# Nanobody design against a Burkholderiales cyclic nucleotide-binding protein

The target was a cyclic nucleotide-binding domain-containing protein from Burkholderiales, possibly represented here by a single domain.

Target sequence: MTAESPSRTIETRRHQMFPTLGVADIERVRRFGTPRHYGRGDCLFRAGEPGPGMFLVLKGTVAITQRDGLGRVVPIERQGPGQFLAEIAQLSGRPALVDGHADEDVEALLVPPEQLRALIIAEADLGERLVRAMILRRVALIESGGSGPVLIGPPQSAPLLRLQNFLQRNGHPYHVVDAT

The binder was a 125-residue nanobody, numbered sequentially rather than by an antibody scheme.

Starting sequence: EVQLQASGGGFVQPGGSLRLSCAASGYLSDILLVGWFRQAPGKEREFVSAIFVLIPSMTYYADSVKGRFTISRDNSKNTVYLQMNSLRAEDTATYYCAPLDYYDPDSGRYEVLYWGQGTQVTVSS

A model of the two together, with the target as the first chain:
Amino acid sequence: MTAESPSRTIETRRHQMFPTLGVADIERVRRFGTPRHYGRGDCLFRAGEPGPGMFLVLKGTVAITQRDGLGRVVPIERQGPGQFLAEIAQLSGRPALVDGHADEDVEALLVPPEQLRALIIAEADLGERLVRAMILRRVALIESGGSGPVLIGPPQSAPLLRLQNFLQRNGHPYHVVDAT
Amino acid sequence: EVQLQASGGGFVQPGGSLRLSCAASGYLSDILLVGWFRQAPGKEREFVSAIFVLIPSMTYYADSVKGRFTISRDNSKNTVYLQMNSLRAEDTATYYCAPLDYYDPDSGRYEVLYWGQGTQVTVSS
């Protein structure tokens, strides 16, 4: 087991999960994508529908949300210029796990699944970084949105603390519900 | 839907080598991640190794097999291989290959999309 603190581990994983691409990397993606424009409130993708591929934001901000077990809309993340919207299932066009909406006027590149696979093969160093980010995103979404553990019990009880320590060491998101 | 079939198992002496094959019924490139797993009698099925098909340098190994096992792919034969060297008695198990939904090397978490039949590996004197 690594000796690193849970806080540093989470921050390192988040940086890998949500990288911002520089101008050179954006130009490498451009050859595989098609420009798209969205106005405030427009939907880029919707949970449960076949994913359109990867979006790379060029201007503006896209809000990422997920529905919880009660059907409520939960904010997950916001992505701006140089950031991309995808998790690993987008390579095969499997259903999206989240909704994406434009917070403002958005310019983006849409890289469909076949072109995304071609990009990953053609640009191996960038491709590895994208794939790792997409894997980490899917793990996080599955664990937090529809399948992540909800720990119910007295918040300082020894069994609950042991579960929290295990989850933190392994980078698992969780929620604690105080049942007292 | 692409099917994965494990083969190549057999009997081998400790210290020996064996190569397992995972043949796909369709294009391997339609499967993003292929994993090898094993199950000894009375034990839970455990992760052995995984490869990201599109970038075959992206490989992952369980600590118990690192340095002894090598996963690879051959797109021309539509097949993923597991080269097992320096085999030990504890490597005796039924080995399975399966497509993965994801694999997180930091936490060791994964999800298998579906299972196929396995191939028996027996390491004994």
């Amino acid at each position: 087991m690594t000796a690193e603190s849970p806080s540093r581990t989470i921050e390192t994983r988040r940086h890998q999960m949500f990288p911002t691409l520089g101008v050179a990397d954006i130009e490498r993606v451009r050859r595989f994508g098609t420009p798209r424009h969205y106005g405030r409130g427009d939907c880029l993708f919707r949970a449960g529908e076949p994913g359109p591929g990867m979006f790379l934001v060029l201007k503006g901000t896209v809000a990422i949300t997920q529905r919880d077990g009660l059907g409520r809309v939960v904010p997950i993340e916001r992505q701006g210029p140089g950031q991309f919207l995808a998790e690993i299932a987008q390579l095969s066009g499997r259903p999206a796990l989240v909704d994406g909406h434009a917070d403002e006027d958005v310019e983006a590149l849409l890289v469909p699944p076949e072109q995304l696979r071609a990009l990953i093969i053609a640009e191996a160093d960038l491709g590895e970084r994208l794939v790792r980010a997409m894997i980490l995103r899917r793990v996080a979404l599955i664990e937090s949105g529809g399948s992540g553990p909800v720990l119910i019990g007295p918040p300082q009880s020894a069994p609950l603390l042991r579960l929290q320590n295990f989850l933190q060491r392994n980078g698992h998101p969780y929620h604690v519900v105080d049942a007292t | 839907e692409v099917q994965l079939q494990a083969s190549g198992g057999g009997f081998v002496q400790p210290g020996g080598s064996l190569r397992l094959s995972c043949a796909a019924s369709g294009y391997l490139s339609d499967i993003l991640l292929v994993g090898w797993f094993r199950q000894a009698p009375g034990k839970e099925r455990e992760f052995v190794s995984a490869i990201f098909v599109l970038i075959p340098s992206m490989t992952y190994y369980a600590d118990s097999v690192k340095g002894r096992f090598t996963i690879s792919r051959d797109n021309s034969k539509n097949t993923v291989y597991l080269q097992m060297n320096s085999l030990r008695a504890e490597d005796t198990a039924t080995y399975y290959c399966a497509p993965l939904d994801y694999y997180d090397p930091d936490s060791g978490r994964y999800e298998v999309l579906y299972w196929g039949q396995g191939t028996q590996v027996t390491v004994s004197s």

The site was mostly helical, with hydrophobic target residues such as Ile88, Leu91, Val131 and Val139 among charged ones such as Arg13, Arg132, Arg138 and Glu143. All structures and binding changes were computed from modelled interfaces, and none was measured. Each trial applied swaps to the best design so far, the incumbent, and was compared with it.

## Trial 1: Phe52Met/Asp104Tyr

The variant Phe52Met/Asp104Tyr lost predicted affinity. In CDR2, methionine kept the phenylalanine's contact with target Val131 but no longer reached Ile88. In CDR3, tyrosine lay against target Leu136 and Val139, giving up the aspartate's salt bridge to Arg13. Either loss could have mattered, and the starting design remained the incumbent.

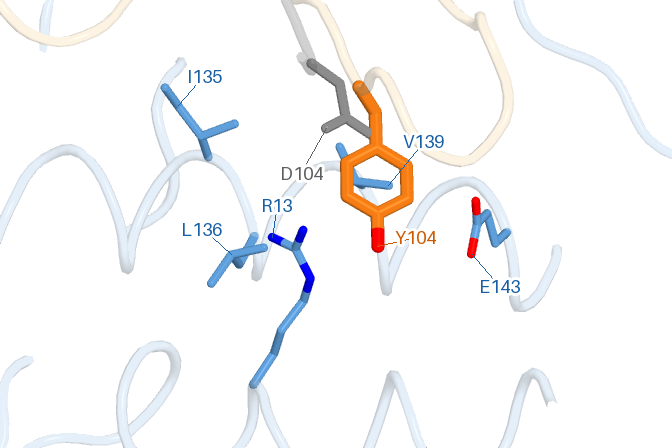
Asp104Tyr, with the old side chain in gray, the new one in orange, and target Arg13, Leu136 and Val139 in blue. In every panel, a dashed line is a polar contact in that particular model; the text follows the consensus of the predictions, so the two can differ.

## Trial 2: Ile55Val/Glu111Arg

With Ile55Val/Glu111Arg applied, predicted binding was enhanced. The smaller valine in CDR2 stayed against target Glu128, trading Ile120 and Gly127 for Val131. In CDR3, Glu111 had found no steady partner, whereas arginine reached target Pro173. Their contributions could not be separated, and both swaps were carried forward.

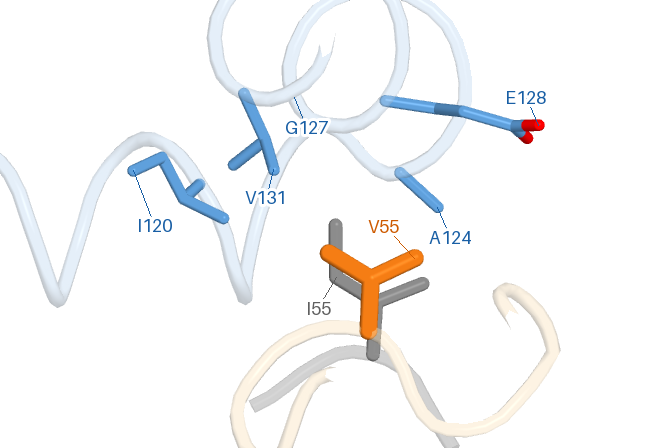
Ile55Val near target Ile120, Gly127, Glu128 and Val131.

## Trial 3: Tyr102Pro/Asp106Glu

Upon Tyr102Pro/Asp106Glu, the complex was predicted to form far less readily, and the variant could not be placed reliably. In the incumbent's CDR3, Tyr102 covered target Val139 and Ile142, while Asp106 paired with Arg13, having started out with Arg132. Proline removes the aromatic ring and constrains the backbone, so it seemed the likelier cause, although the longer acid may have contributed.

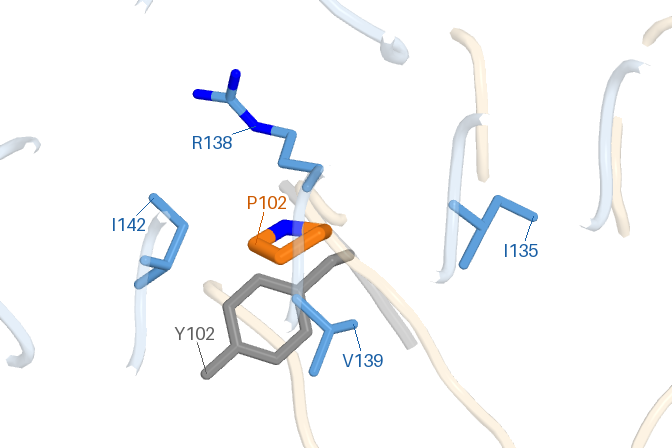
Tyr102Pro laid onto the incumbent's pose, beside target Val139 and Ile142.

## Trial 4: Ile31Leu/Arg111Glu

When Ile31Leu/Arg111Glu was introduced, the modelled complex was weaker. In CDR1, leucine grazed target Arg117 where isoleucine had made no lasting contact, and binder Ser29 gained a backbone hydrogen bond to the same residue. Restoring Glu111 removed the contact with target Pro173, a loss that may have outweighed the CDR1 additions.

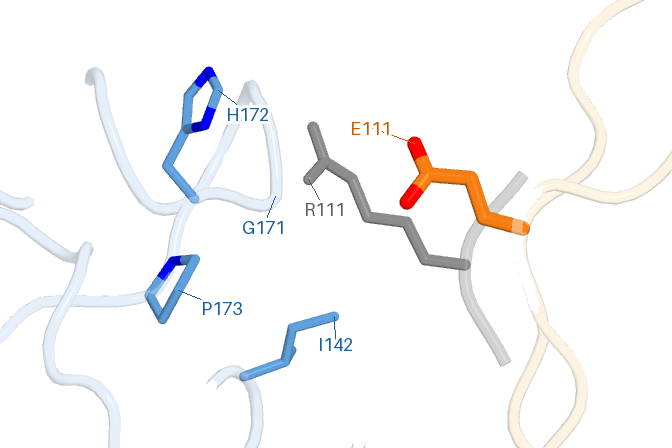
Arg111Glu near target Ile142 and Pro173.

## Trial 5: Leu32Met/Val55Trp

Leu32Met/Val55Trp brought a large loss of predicted affinity and left the binding position uncertain. In the incumbent, Leu32 of CDR1 rested on target Ile88 and Leu91, and Val55 on Glu128 and Val131. Tryptophan may have been too bulky for the space valine occupied, but the flexible methionine could also have loosened the fit.

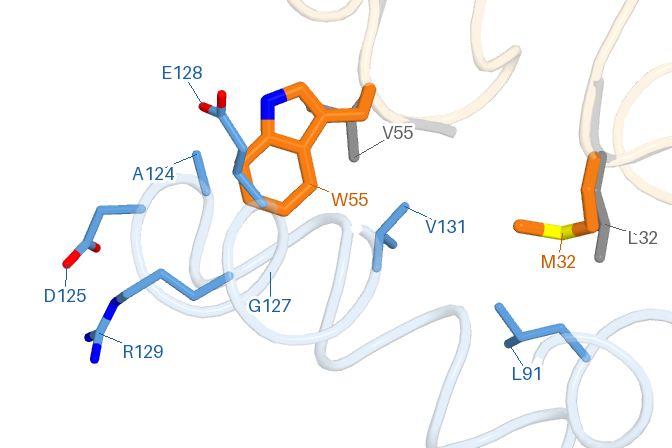
Leu32Met/Val55Trp laid onto the incumbent's pose, near target Leu91, Glu128 and Val131.

## Trial 6: Asp106Gly/Arg111Lys

With Asp106Gly/Arg111Lys applied, binding was presumably reduced, going by the prediction. Glycine could not continue the salt bridge to target Arg13 and only brushed it. Lysine kept the positive charge at 111 but lost target Pro173, suggesting that charge alone did not reproduce the contact made by arginine's longer, flat-ended side chain.

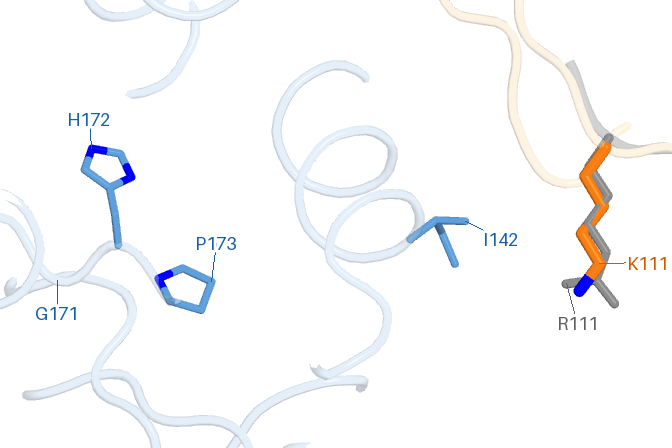
Arg111Lys near target Ile142 and Pro173.

## Trial 7: Leu32Phe/Asp106Gly

Upon Leu32Phe/Asp106Gly, the modelled complex formed less readily. Phenylalanine kept target Leu91 and reached Ser92 and Arg117, but left Ile88. Gly106 lost the pairing with target Arg13, while binder Glu1 gained a salt bridge to target Arg169. Both variants carrying Gly106 had fallen short, consistent with a useful acid there, though each included another swap.

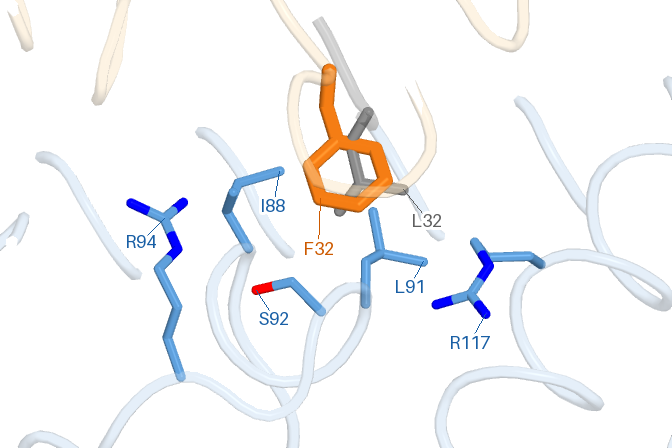
Leu32Phe among target Ile88, Leu91, Ser92 and Arg117.

## Trial 8: Asp104Lys

When Asp104Lys was introduced, the predicted complex was much weaker, with no dependable arrangement of the two proteins. Asp104 had paired with target Arg13 and touched Val139, while lying close to the like-charged Glu143. Lysine might have complemented Glu143, but repulsion from Arg13 and loss of the salt bridge probably dominated.

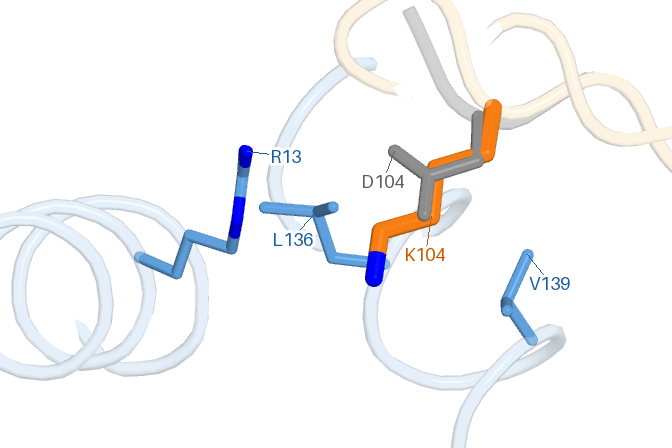
Asp104Lys near target Arg13, Leu136 and Val139.

## Trial 9: Asp104Glu

Asp104Glu gave a large gain in predicted affinity and became part of the incumbent. Glutamate kept target Arg13 and Val139, added Ile135 and Leu136, and no longer had the unfavorable approach to Glu143. Its extra methylene probably let it cover hydrophobic surface while still reaching the arginine, a combination that neither tyrosine nor lysine had offered.

The nanobody also shifted. Its Leu32 moved from target Ile88 and Leu91 to Ala89, Leu54 gained Ser92, Val55 gained Arg117, and Phe52 left Val131. The benefit therefore need not have been purely local.

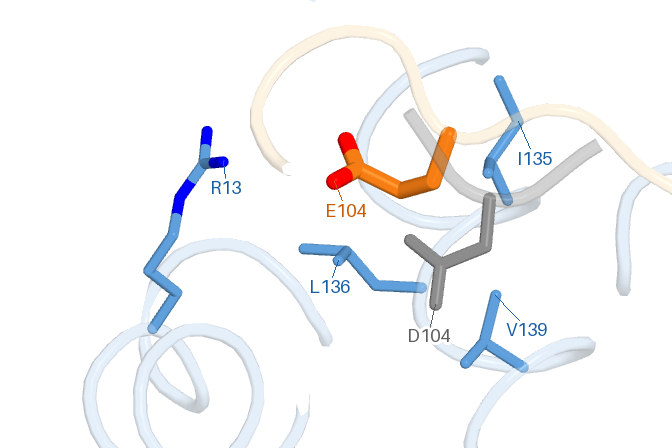
Asp104Glu beside target Arg13, Ile135, Leu136 and Val139.

## Trial 10: Phe52Val/Leu54Asn

With Phe52Val/Leu54Asn applied, predicted binding was greatly reduced. Phe52 had covered target Ile88 and Leu91, whereas valine only skimmed Leu91. Asparagine kept target Arg117 and replaced leucine's packing against Ser92 with a hydrogen bond. Elsewhere, binder Leu32 regained target Ile88, and binder Asp106 lost Arg13. The new polar bond apparently could not repay the loss of hydrophobic bulk in CDR2.

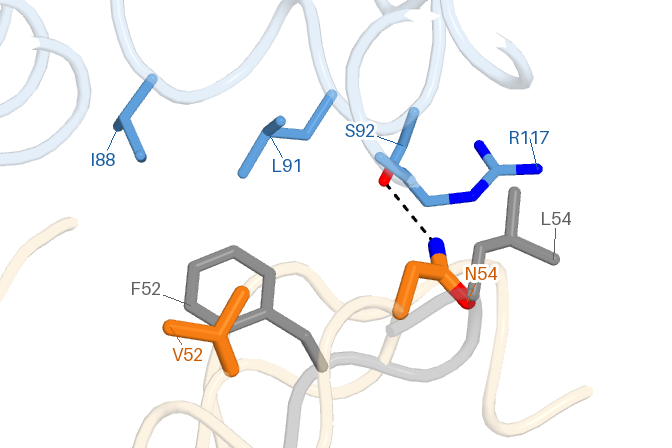
Phe52Val/Leu54Asn near target Ile88, Leu91, Ser92 and Arg117.

## Trial 11: Arg111Tyr

Upon Arg111Tyr, the complex was expected to form far less readily. Arg111 had by then settled against target Ile142, but tyrosine found no stable partner. The nanobody moved, losing the contacts with target Ala89, Ser92 and Arg117 gained in trial 9 and picking up Leu91, Val131 and Ile121. This suggested that arginine helped hold the whole pose in a way a large aromatic could not.

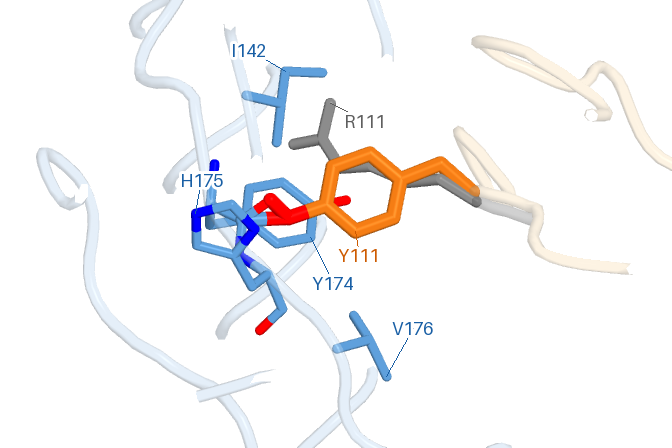
Arg111Tyr near target Ile142 and Tyr174, with the old binder laid onto the new pose.

## Trial 12: Leu32Gln/Phe52Leu

When Leu32Gln/Phe52Leu was introduced, the computed complex was weaker. Glutamine kept target Ala89, hydrogen-bonded to its backbone and also reached Ile88. Leu52 held target Leu91 but lost Ile88. Methionine, valine and leucine at 52 had all missed Ile88, pointing to a need for the ring's reach, although none was tested alone.

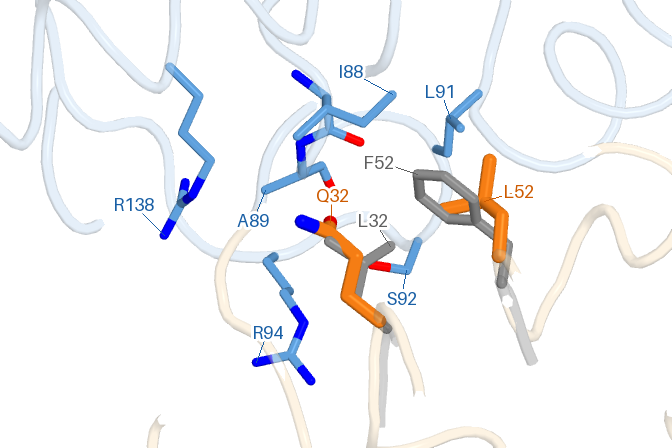
Leu32Gln/Phe52Leu near target Ile88, Ala89 and Leu91.

## Trial 13: Arg111Glu

Arg111Glu on its own caused a large loss of predicted affinity. Glutamate lost target Ile142, and the pose shifted much as it had with tyrosine. A new salt bridge from binder Asp101 to target Arg94 did not compensate. This isolated the value of Arg111 in this incumbent and suggested that it had contributed in trial 2.

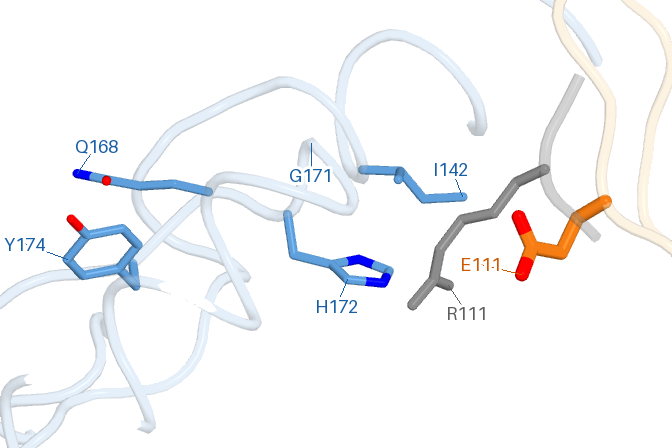
Arg111Glu near target Ile142 and Tyr174.

## Trial 14: Met58Leu/Arg109Val

With Met58Leu/Arg109Val applied, predicted binding improved, and both swaps were carried forward. Leu58 in CDR2 touched target Val131 as methionine had. Val109 in CDR3 gave up arginine's contact with target Pro6 and its salt bridge to Glu143, gaining no regular partner. These contacts did not explain the improvement.

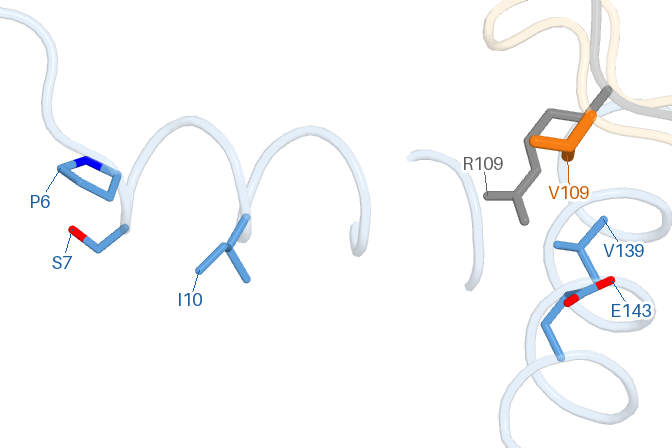
Arg109Val near target Pro6, Val139 and Glu143.

## Trial 15: Asp30Glu/Ile31Val

Upon Asp30Glu/Ile31Val, the modelled complex formed about as readily, and the incumbent stayed. Binder residue 30 kept its backbone hydrogen bond to target Arg94, which plausibly did not depend on side-chain length. Valine at 31 made only glancing contact with Arg94, like isoleucine before it.

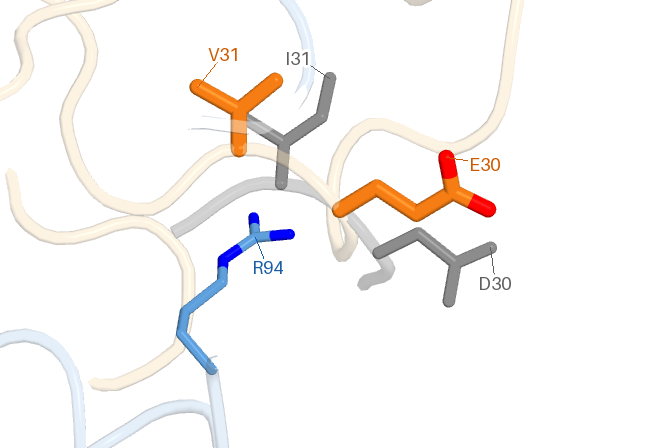
Asp30Glu/Ile31Val beside target Arg94.

## Trial 16: Ile31Leu

When Ile31Leu was introduced alone, predicted binding was essentially no different, and the swap was not kept. Leucine brushed target Ser92 as well as Arg94, while binder Leu58 lost target Val131. Position 31 appeared peripheral, which made Arg111Glu the likelier cause of the loss in trial 4.

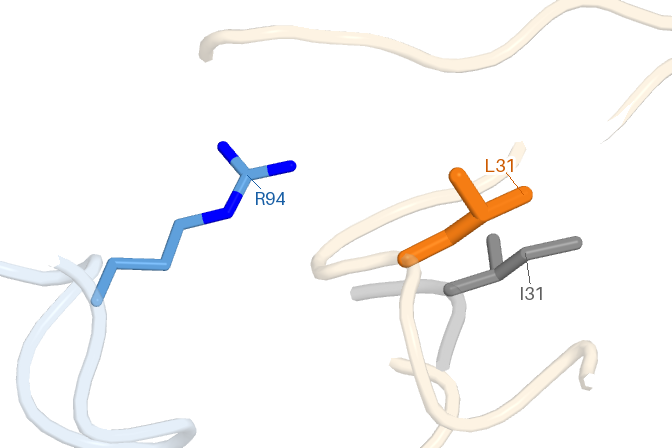
Ile31Leu beside target Arg94.

## Trial 17: Tyr114Gln

Tyr114Gln left predicted affinity about level and was not adopted. This CDR3 tyrosine had only grazed target Asn165 and Gln168, and glutamine made no persistent contact. There was probably little interaction to lose.

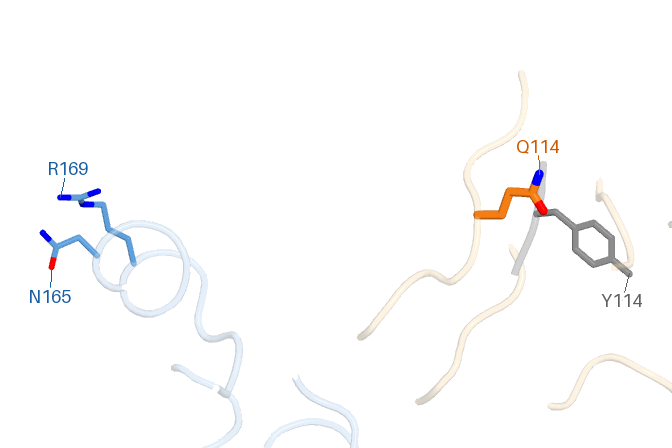
Tyr114Gln near target Asn165 and Arg169.

## The final design

The best design overall came from trial 14 and carried Ile55Val/Met58Leu/Asp104Glu/Arg109Val/Glu111Arg. Its interface was modelled with confidence, and its predicted binding was far better than that of the starting design.

Final sequence: EVQLQASGGGFVQPGGSLRLSCAASGYLSDILLVGWFRQAPGKEREFVSAIFVLVPSLTYYADSVKGRFTISRDNSKNTVYLQMNSLRAEDTATYYCAPLDYYEPDSGVYRVLYWGQGTQVTVSS

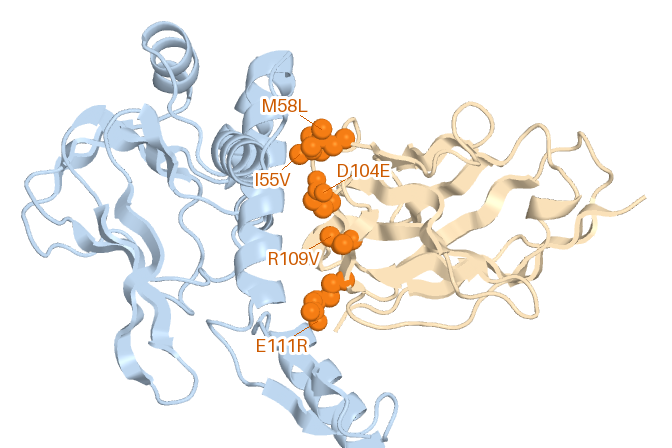
The whole final complex, with the target in pale blue, the binder in pale orange and the side chains that differ from the start as orange spheres.

## What the target wanted from a binder

The clearest predicted preferences lay in CDR3, where single swaps favored glutamate at 104 and arginine at 111. In the final model, Glu104 lay against target Ile135 and Leu136, though its earlier salt bridge to Arg13 was no longer evident. Arg111 rested on target Ile142 and paired with Glu143, the former partner of Arg109. Binder Tyr102 covered target Val139 and Ile142 and hydrogen-bonded to Glu143, while the acids at 101 and 106 paired with target Arg138 and Arg132, respectively.

On the evidence of paired swaps, the predictions also favored hydrophobic side chains in CDR1 and CDR2. Binder Phe52 spanned target Ile88 and Leu91, with Leu32 on Ala89, Leu54 on Ser92 and Arg117, Val55 on Arg117 and Ile121, and Leu58 on Val131. Binder positions 30, 31 and 114 tolerated the modest changes tried, and 109 did not need its charge.

The predictions argued most directly against lysine at 104 and glutamate or tyrosine at 111. Less certainly, they disfavored Pro102, Gly106, Lys111, Trp55, Asn54, smaller residues at 52 and the replacements tried for Leu32. New hydrogen bonds and salt bridges did not rescue variants that had lost these central contacts.